The target is a DUF659 domain-containing protein from Agaricomycetes fungi, and the sequence here may be just one domain of it.

Target sequence: MPGSKQLSGRILNEEAEKVIEGMKPKVNNRFVTGQCDGWKNIVKSSIITSTINVEHIPYLLNTCNISDKPKMAKNLLEIVLGEIKYATEVLKVKIVAWCTDVGGDSAKMRWLLVQKFPHLIVVDCWAHQVNLISKY

The starting design was an 89-residue minibinder: MKYTAEEIKAKLPYRPPPNRVYIVRDERGNVVAGVAVFDLPEGVSAVFIFTRSGDRVRVDPLAEDPRRVSTPEKIAEVVRKNIEYEASR

This is the structural model for those sequences.
């Protein structure tokens, strides 16, 4: 198999189409939760991974490198909004909750997200404000 | 492994607050998960499972049929499936 850049054009588009076509019947018109989680790889690149969950089964939507962007609330919000838009418009899912902690100013970004979608349950991916397990 | 769930009263910083909160224990009595359930008017429950991952608490969000999370026994089953899925990947 040649390197990934030699697969970029037609072959990568065909593989992306196969993934989308395989995913659509499994998630279409389903109620889902979504999540974006930020992390750093071993070379300290900032990575965002996004998924949606149908019951207990996760489906990967995207993995992107954001090392070249400031982690201000508006930049983080644009990323999350893009993932939500893709899930709702392309995959046709019904999102009831979004769990997101992508580092930086994520708390403000979550607040802005709730303002845009007042009925969406928005929580952090790591329970910084919730200590149920430790308390008991 | 067999898990048991117990509904508790807990004040969580979510708005709106969850409708139900549970602690889930293993057979030895150790807490393995917390669960917050939001019962939504669309006829679906948003279910957040809190598990320990090292020094942090991971949150796994699920969208469940309300009938599958309506009792402590069913909450324990959902947690069991989530733990087994995470262990298998």
């Amino acid at each position: 198999m040649p390197g990934s850049k030699q697969l970029s054009g037609r072959i990568l588009n065909e593989e992306a189409e196969k993934v989308i076509e395989g995913m659509k019947p499994k998630v279409n018109n389903r109620f889902v939760t979504g999540q974006c989680d930020g992390w750093k790889n071993i070379v300290k690149s900032s990575i965002i991974t996004s998924t949606i969950n149908v019951e207990h089964i996760p489906y990967l939507l995207n993995t992107c490198n954001i090392s070249d962007k400031p982690k201000m609330a508006k930049n983080l919000l644009e990323i999350v909004l893009g993932e939500i838009k893709y899930a709702t418009e392309v995959l046709k899912v019904k999102i009831v909750a979004w769990c997101t902690d992508v580092g930086g100013d994520s708390a403000k970004m979550r607040w802005l997200l709730v303002q845009k979608f007042p009925h969406l349950i928005v929580v952090d991916c790591w329970a910084h404000q919730v200590n149920l397990i430790s308390k008991y | 492994m067999k898990y048991t769930a117990e509904e508790i009263k807990a004040k969580l910083p979510y708005r709106p607050p969850p409708n139900r909160v549970y602690i889930v224990r293993d057979e030895r009595g150790n807490v393995v998960a917390g669960v917050a359930v939001f019962d939504l008017p669309e006829g679906v429950s948003a279910v957040f499972i809190f598990t320990r991952s090292g020094d942090r608490v991971r949150v796994d969000p699920l969208a469940e049929d309300p009938r599958r999370v309506s009792t402590p026994e069913k909450i324990a089953e959902v947690v069991r499936k989530n733990i087994e899925y995470e262990a298998s990947r």

The site on the target was largely hydrophobic. It ran from strand residues such as Phe31, Ala97, Ile121 and Val123, through the loop around Trp126, to Leu132, Ile133 and Tyr136, with a polar patch at Glu55 and His56. The binder's fifth strand made backbone hydrogen bonds with target Cys125 and Ala127. All structures and outcomes here are model predictions, not experimental results. Each trial modified the best design so far, the incumbent, and was compared with it.

## Trial 1: I23F and E64D

Relative to the incumbent, I23F with E64D made the predicted interaction weaker. On the binder's second strand, Phe23 kept isoleucine's contact with target Tyr136 and added Leu132, while Asp64 on the fifth strand put a negative charge close to target Glu55. Binder Arg52 gained hydrogen bonds to the target backbone, but binder Ile8 and Phe50 lost their packing against target Tyr136 and Ala127, respectively. Either charge repulsion or the bulkier ring could have been responsible.

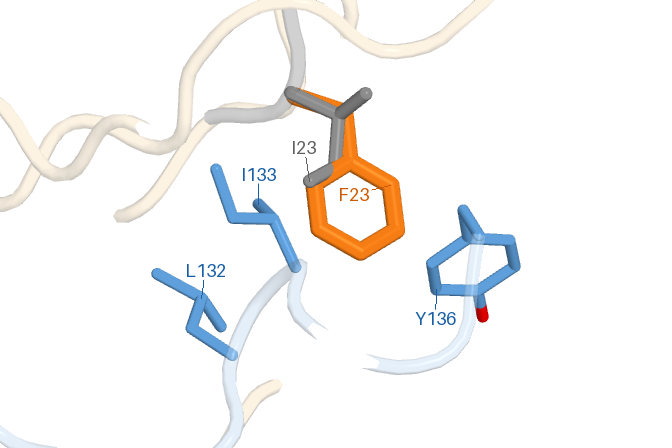
I23F, with the old side chain in gray, the new one in orange, and target Leu132, Ile133 and Tyr136 in blue. Throughout, dashed lines are the polar contacts of just the one model drawn; the text follows the consensus of the predictions, so the two can differ.

## Trial 2: R56M and P61Q

The way I see it, R56M with P61Q was a loss for predicted binding. Both sat on the binder's fifth strand, where Arg56 had rested against target Trp126, and Pro61 had touched target Thr33 and Cys99, its backbone hydrogen-bonding to Thr33. The variant could not be placed reliably on the target. Losing the compact, rigid proline may have unsettled the strand, but neither change was tested alone.

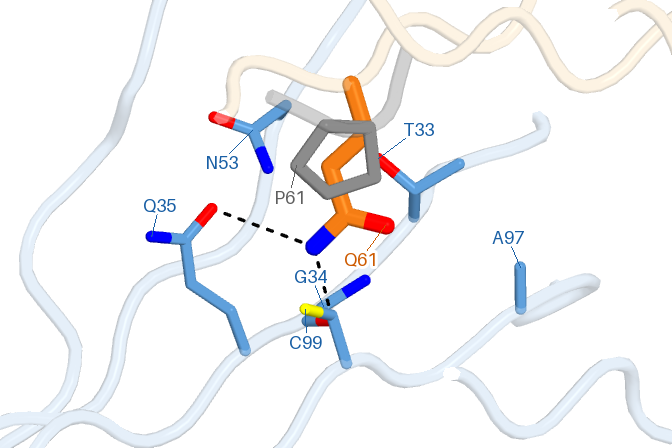
P61Q, with target residues including Thr33, Ala97 and Cys99.

## Trial 3: V31I and R56L

When V31I and R56L were introduced, the predicted verdict for binding was impairment. In a binder loop, Ile31 met target Ile133 and Tyr136 just as valine had, and binder Leu56 still lay against target Trp126. With the same partners before and after, the contacts did not explain the drop.

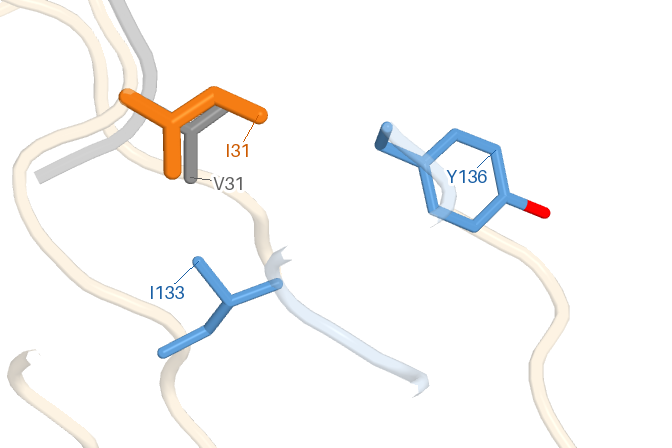
V31I beside target Ile133 and Tyr136.

## Trial 4: V35M and L40M

Compared with the incumbent, V35M and L40M left the modelled interaction neither stronger nor weaker. On the binder's third strand, position 35 gave up a marginal contact with target Leu132, and position 40 switched from target Val96 to Ile121. Trading one hydrophobic partner for another may have come out even. The starting design stayed.

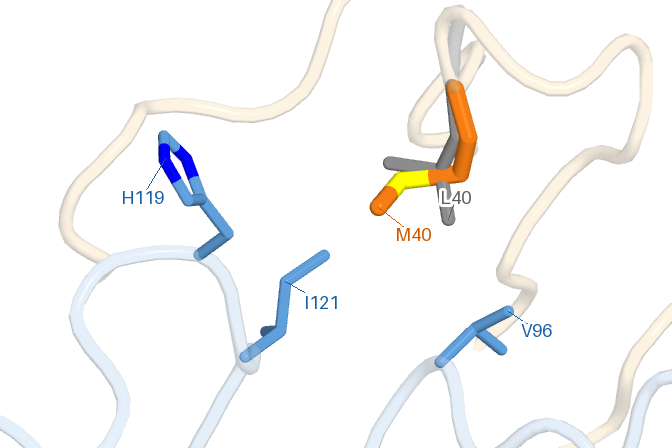
L40M with target Val96, His119 and Ile121.

## Trial 5: R52I

I read R52I as a loss for computed binding. Arg52, on the binder's fourth strand, had leaned on target Ile133, whereas isoleucine found no lasting partner. The backbone hydrogen bond between binder Val57 and target Ala127 also disappeared. The shorter, branched side chain probably lacked arginine's reach, and may have disturbed the neighbouring strand.

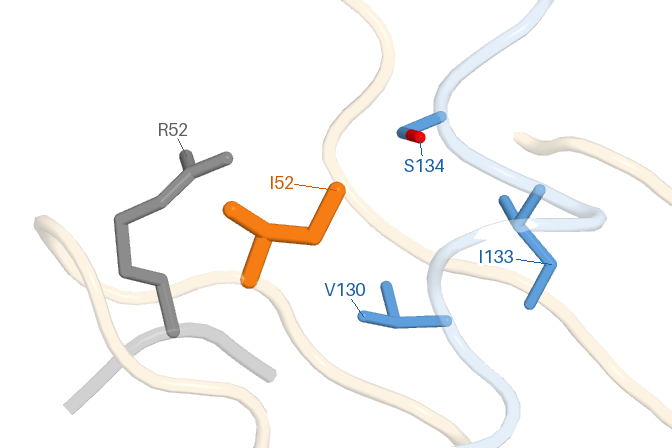
R52I with target Val130, Ile133 and Ser134.

## Trial 6: F48H

With F48H in place, the verdict was severe impairment of predicted binding. Phe48, on the binder's fourth strand, had covered target Ala97, Ile121 and Val123, and the histidine variant yielded no trustworthy model of the complex. My inference is that a polar ring suited this greasy patch poorly, since none of those side chains can hydrogen-bond to its nitrogens.

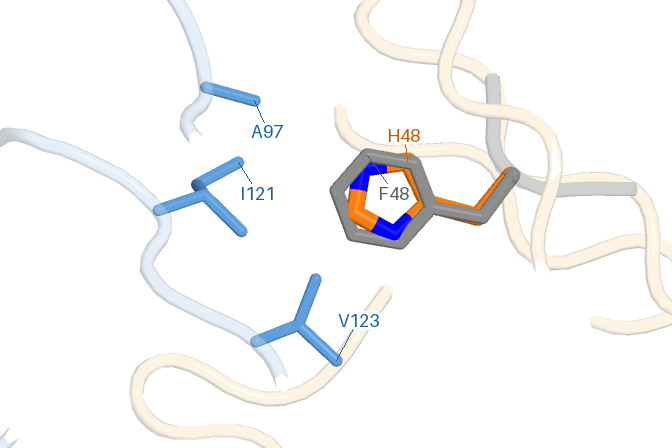
F48H with target Ala97, Ile121 and Val123.

## Trial 7: L12I

Against the incumbent, L12I made little difference to the predicted interaction. Leu12, in a binder loop, had grazed target Val130 and Leu132, while isoleucine settled against Val130 alone. Rearranging the same hydrophobic bulk apparently offered no net benefit, and the change was not kept.

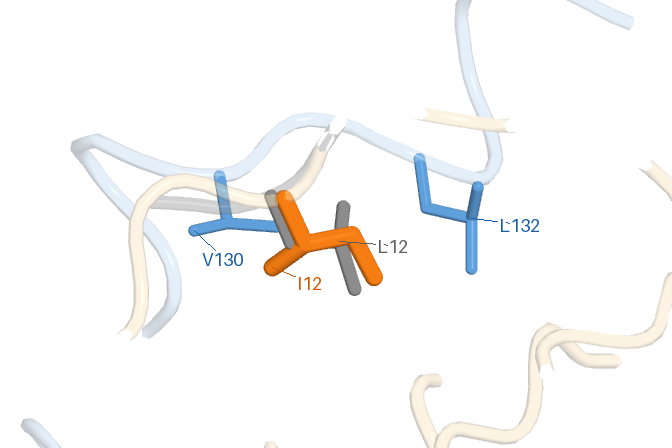
L12I beside target Val130 and Leu132.

## Trial 8: E64Y

As I see it, E64Y was a gain for predicted binding. Binder Glu64 had only brushed target Glu55 and His56, whereas tyrosine packed against Glu55. The change both removed a negative charge beside an acidic residue and supplied a broad ring for contact, and either could have helped. This variant became the incumbent.

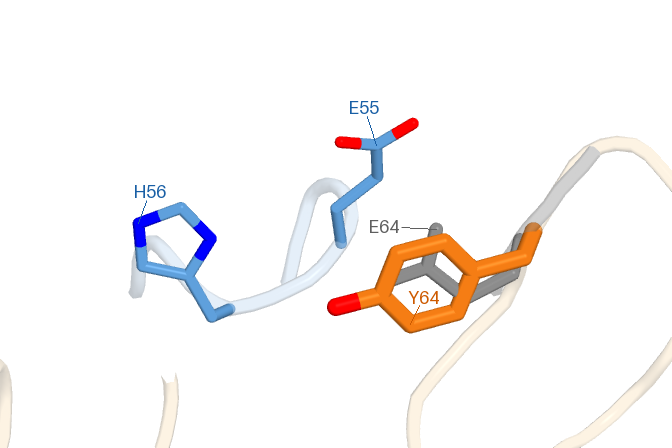
E64Y beside target Glu55 and His56.

## Trial 9: Y64I

Once Y64I was introduced, the computed verdict for binding was no change. Binder Ile64 made no persistent target contact, so the packing against target Glu55 was gone, although binder Arg89 picked up target Pro58. That suggests removing the acid at position 64 mattered more than adding the ring, which also fits the weaker prediction for the pair containing E64D. Tyr64 stayed.

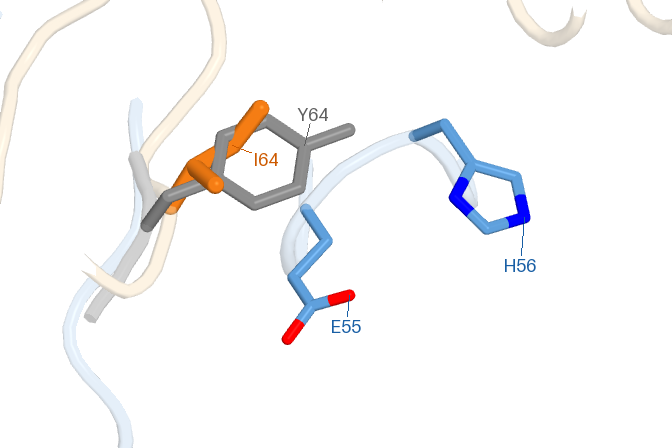
Y64I beside target Glu55 and His56.

## Trial 10: A63L

Relative to the incumbent, A63L made the modelled interaction far weaker. Ala63, on the binder's fifth strand, had sat against target Phe31 and Val32. Leucine kept both, added target Thr33 and formed a backbone hydrogen bond with target Glu55. New contacts appeared elsewhere too, but binder Pro61, Leu62 and Tyr85 lost their packing against target Thr33, Glu55 and His56, respectively. I suspect the larger side chain forced its neighbours out of a close fit.

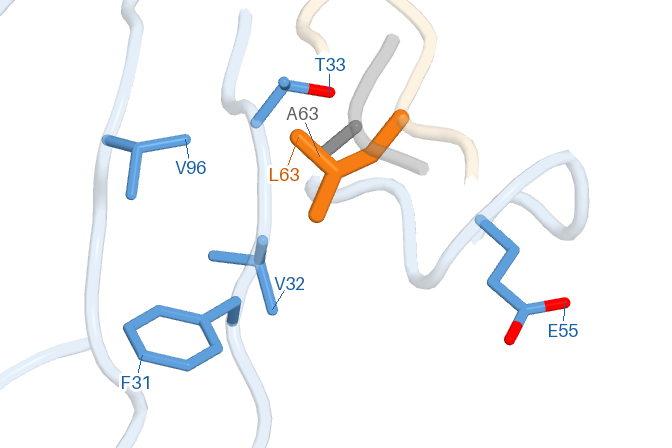
A63L with target Phe31, Val32, Thr33, Glu55 and Val96.

## Trial 11: A46V

To my eye, A46V was a gain for modelled binding. Ala46, on the binder's fourth strand, had scarcely reached target Val96 and Ile121, and valine packed against both. Its extra methyl groups plausibly filled spare hydrophobic space, and valine also suits strands. Among other shifts, binder Arg58 gained a salt bridge with target Asp101, while binder Phe48 let go of target Ala97. A46V was carried forward alongside E64Y.

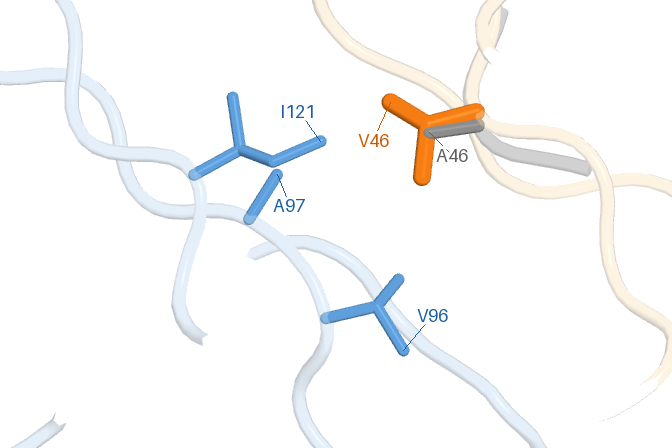
A46V with target Val96, Ala97 and Ile121.

## Trial 12: P13A

When P13A went in, the predicted verdict for binding was impairment. Pro13, in a binder loop, had nestled against target Gln129 and Val130, but alanine managed only a faint touch on Gln129. Binder Val57 gained target Ile133, while binder Tyr85 lost target Ile57. The proline ring probably provided both contact surface and a stiffer loop.

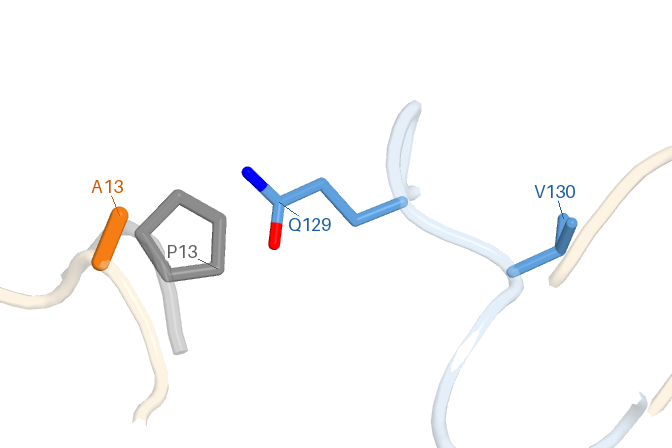
P13A beside target Gln129 and Val130.

## Trial 13: R68E

Next to the incumbent, R68E made the computed interaction neither stronger nor weaker. Arg68, in a binder loop, had formed a salt bridge with target Glu55, and glutamate made no stable target contact. Perhaps the bridge was exposed to water and worth little, and the loop let the new acid keep its distance. The incumbent retained Arg68.

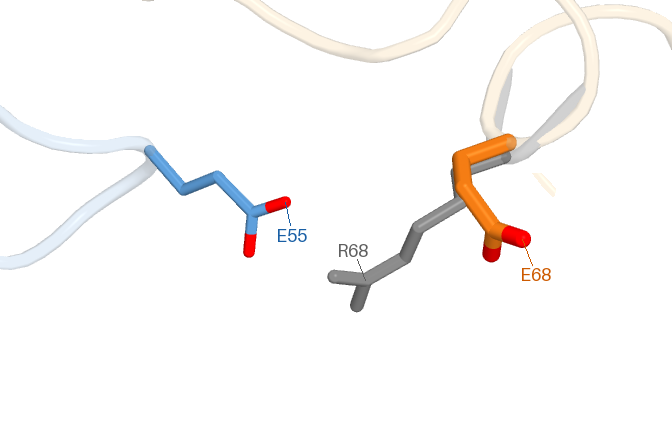
R68E with target Glu55.

## Trial 14: A63K

The way I read it, A63K was a heavy loss for predicted binding. Binder Ala63 had fitted against target Phe31 and Val32, but with lysine no dependable bound arrangement emerged. Burying a charge there could be costly. Since uncharged leucine also fared very badly, though, size seems the likelier common cause.

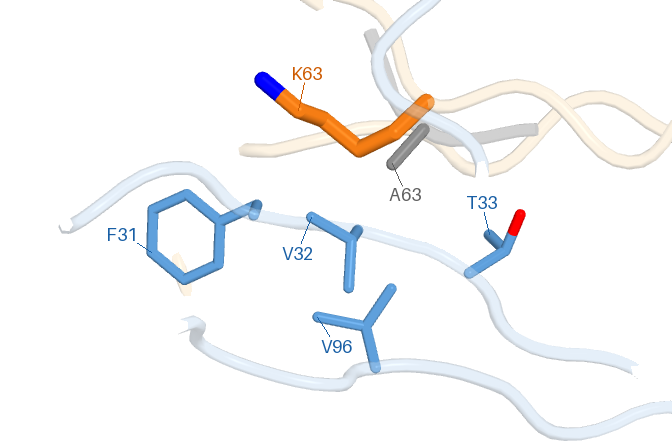
A63K with target Phe31, Val32, Thr33 and Val96.

## Trial 15: F48L and N82H

With F48L and N82H introduced, the verdict for predicted binding was improvement. Binder Phe48 had packed against target Ile121 and Val123, whereas leucine only skimmed Val123. On the binder's helix, position 82 grazed target His56 both before and after. Binder Val46 gained target Ala97, and binder Arg58 lost its salt bridge with target Asp101.

These contacts did not readily explain the gain, and neither change can take the credit alone. Unlike histidine, leucine kept position 48 nonpolar, which may be why it was tolerated. Both changes joined the incumbent.

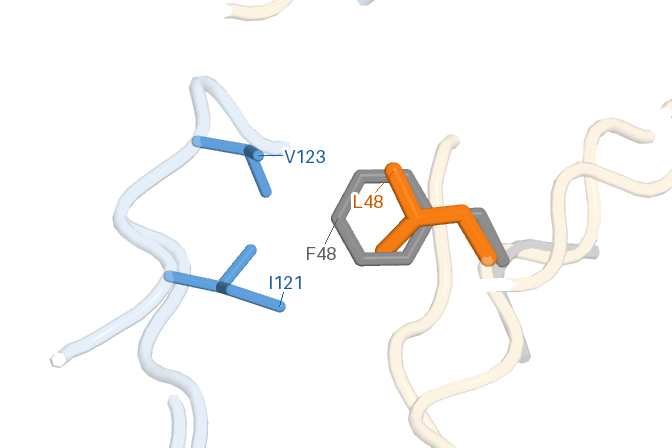
F48L beside target Ile121 and Val123.

## Trial 16: I8V

Relative to the incumbent, I8V left the predicted interaction about as strong as before. This binder loop position lay against target Tyr136 with either side chain, so isoleucine's extra carbon seemed dispensable. Ile8 stayed.

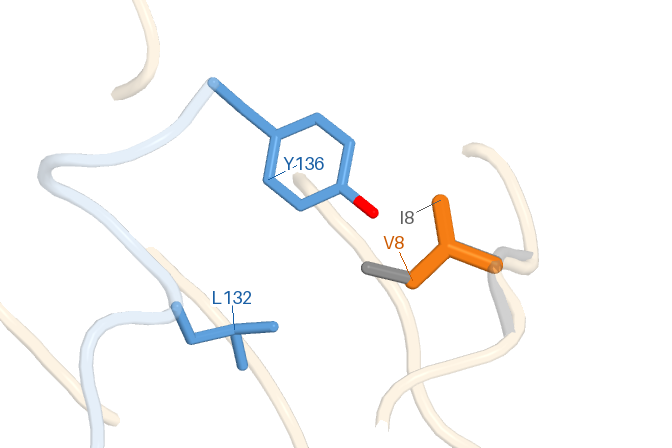
I8V with target Leu132 and Tyr136.

## Trial 17: K9T and A63L

In my view, K9T with A63L was a large loss for modelled binding. In a binder loop, Thr9 gave up lysine's slight contact with target Tyr136. Binder Ala63 had packed only against target Phe31 in this incumbent, and leucine again also reached Val32 and Thr33 and hydrogen-bonded to the Glu55 backbone. Despite new packing elsewhere, binder Leu62 and Tyr64 came off target Glu55, and binder Lys81 came off target His56. A63L is the likely culprit, having done similar damage alone.

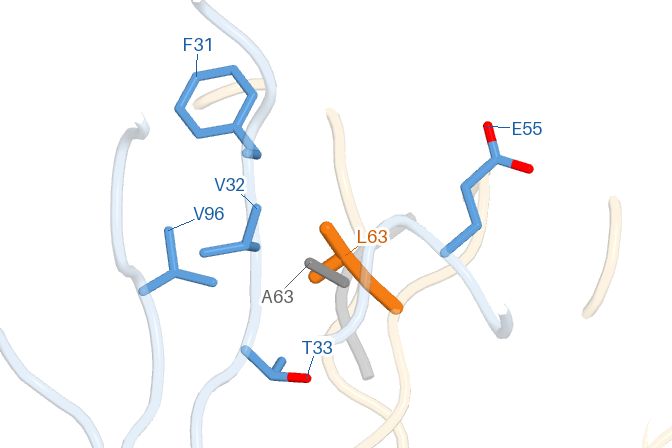
A63L with target Phe31, Val32, Thr33, Glu55 and Val96.

## The best design and what the target favored

The best design came from trial 15 and carried A46V, F48L, E64Y and N82H. Its predicted binding ranked far above that of the start, and its interface was modelled with confidence.

Final sequence: MKYTAEEIKAKLPYRPPPNRVYIVRDERGNVVAGVAVFDLPEGVSVVLIFTRSGDRVRVDPLAYDPRRVSTPEKIAEVVRKHIEYEASR

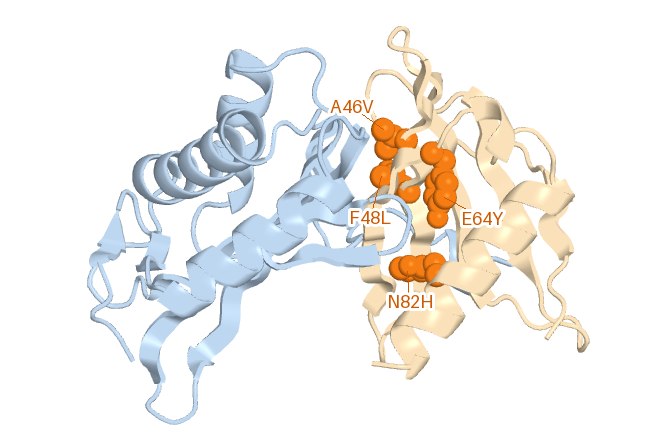
The whole final complex, with the target in pale blue, the binder in pale orange and the side chains that differ from the start as orange spheres.

The predictions favored a binder whose Val57 and Val59 paired with the backbone of target Ala127 and Cys125, with hydrophobic contacts on either side. On one side, binder Pro13, Ile23, Val31 and Phe50 covered the target from Val130 to Tyr136, and proline at 13 and the long arginine at 52 each beat their replacements. On the other, the target patch of Val96, Ala97, Ile121 and Val123 favored valine over alanine at binder position 46 and a nonpolar residue at 48. Binder position 63 did best as a small alanine against target Phe31, and position 64 as an uncharged residue beside target Glu55.

The predictions argued most strongly against bulk at binder position 63 and polar histidine at 48, and also against an acid at 64. Binder Arg56 and Pro61 looked safer left alone, though that evidence came only from paired changes. Conservative swaps at binder positions 8, 12, 35 and 40 made little predicted difference, and neither did reversing the charge at 68 have much effect.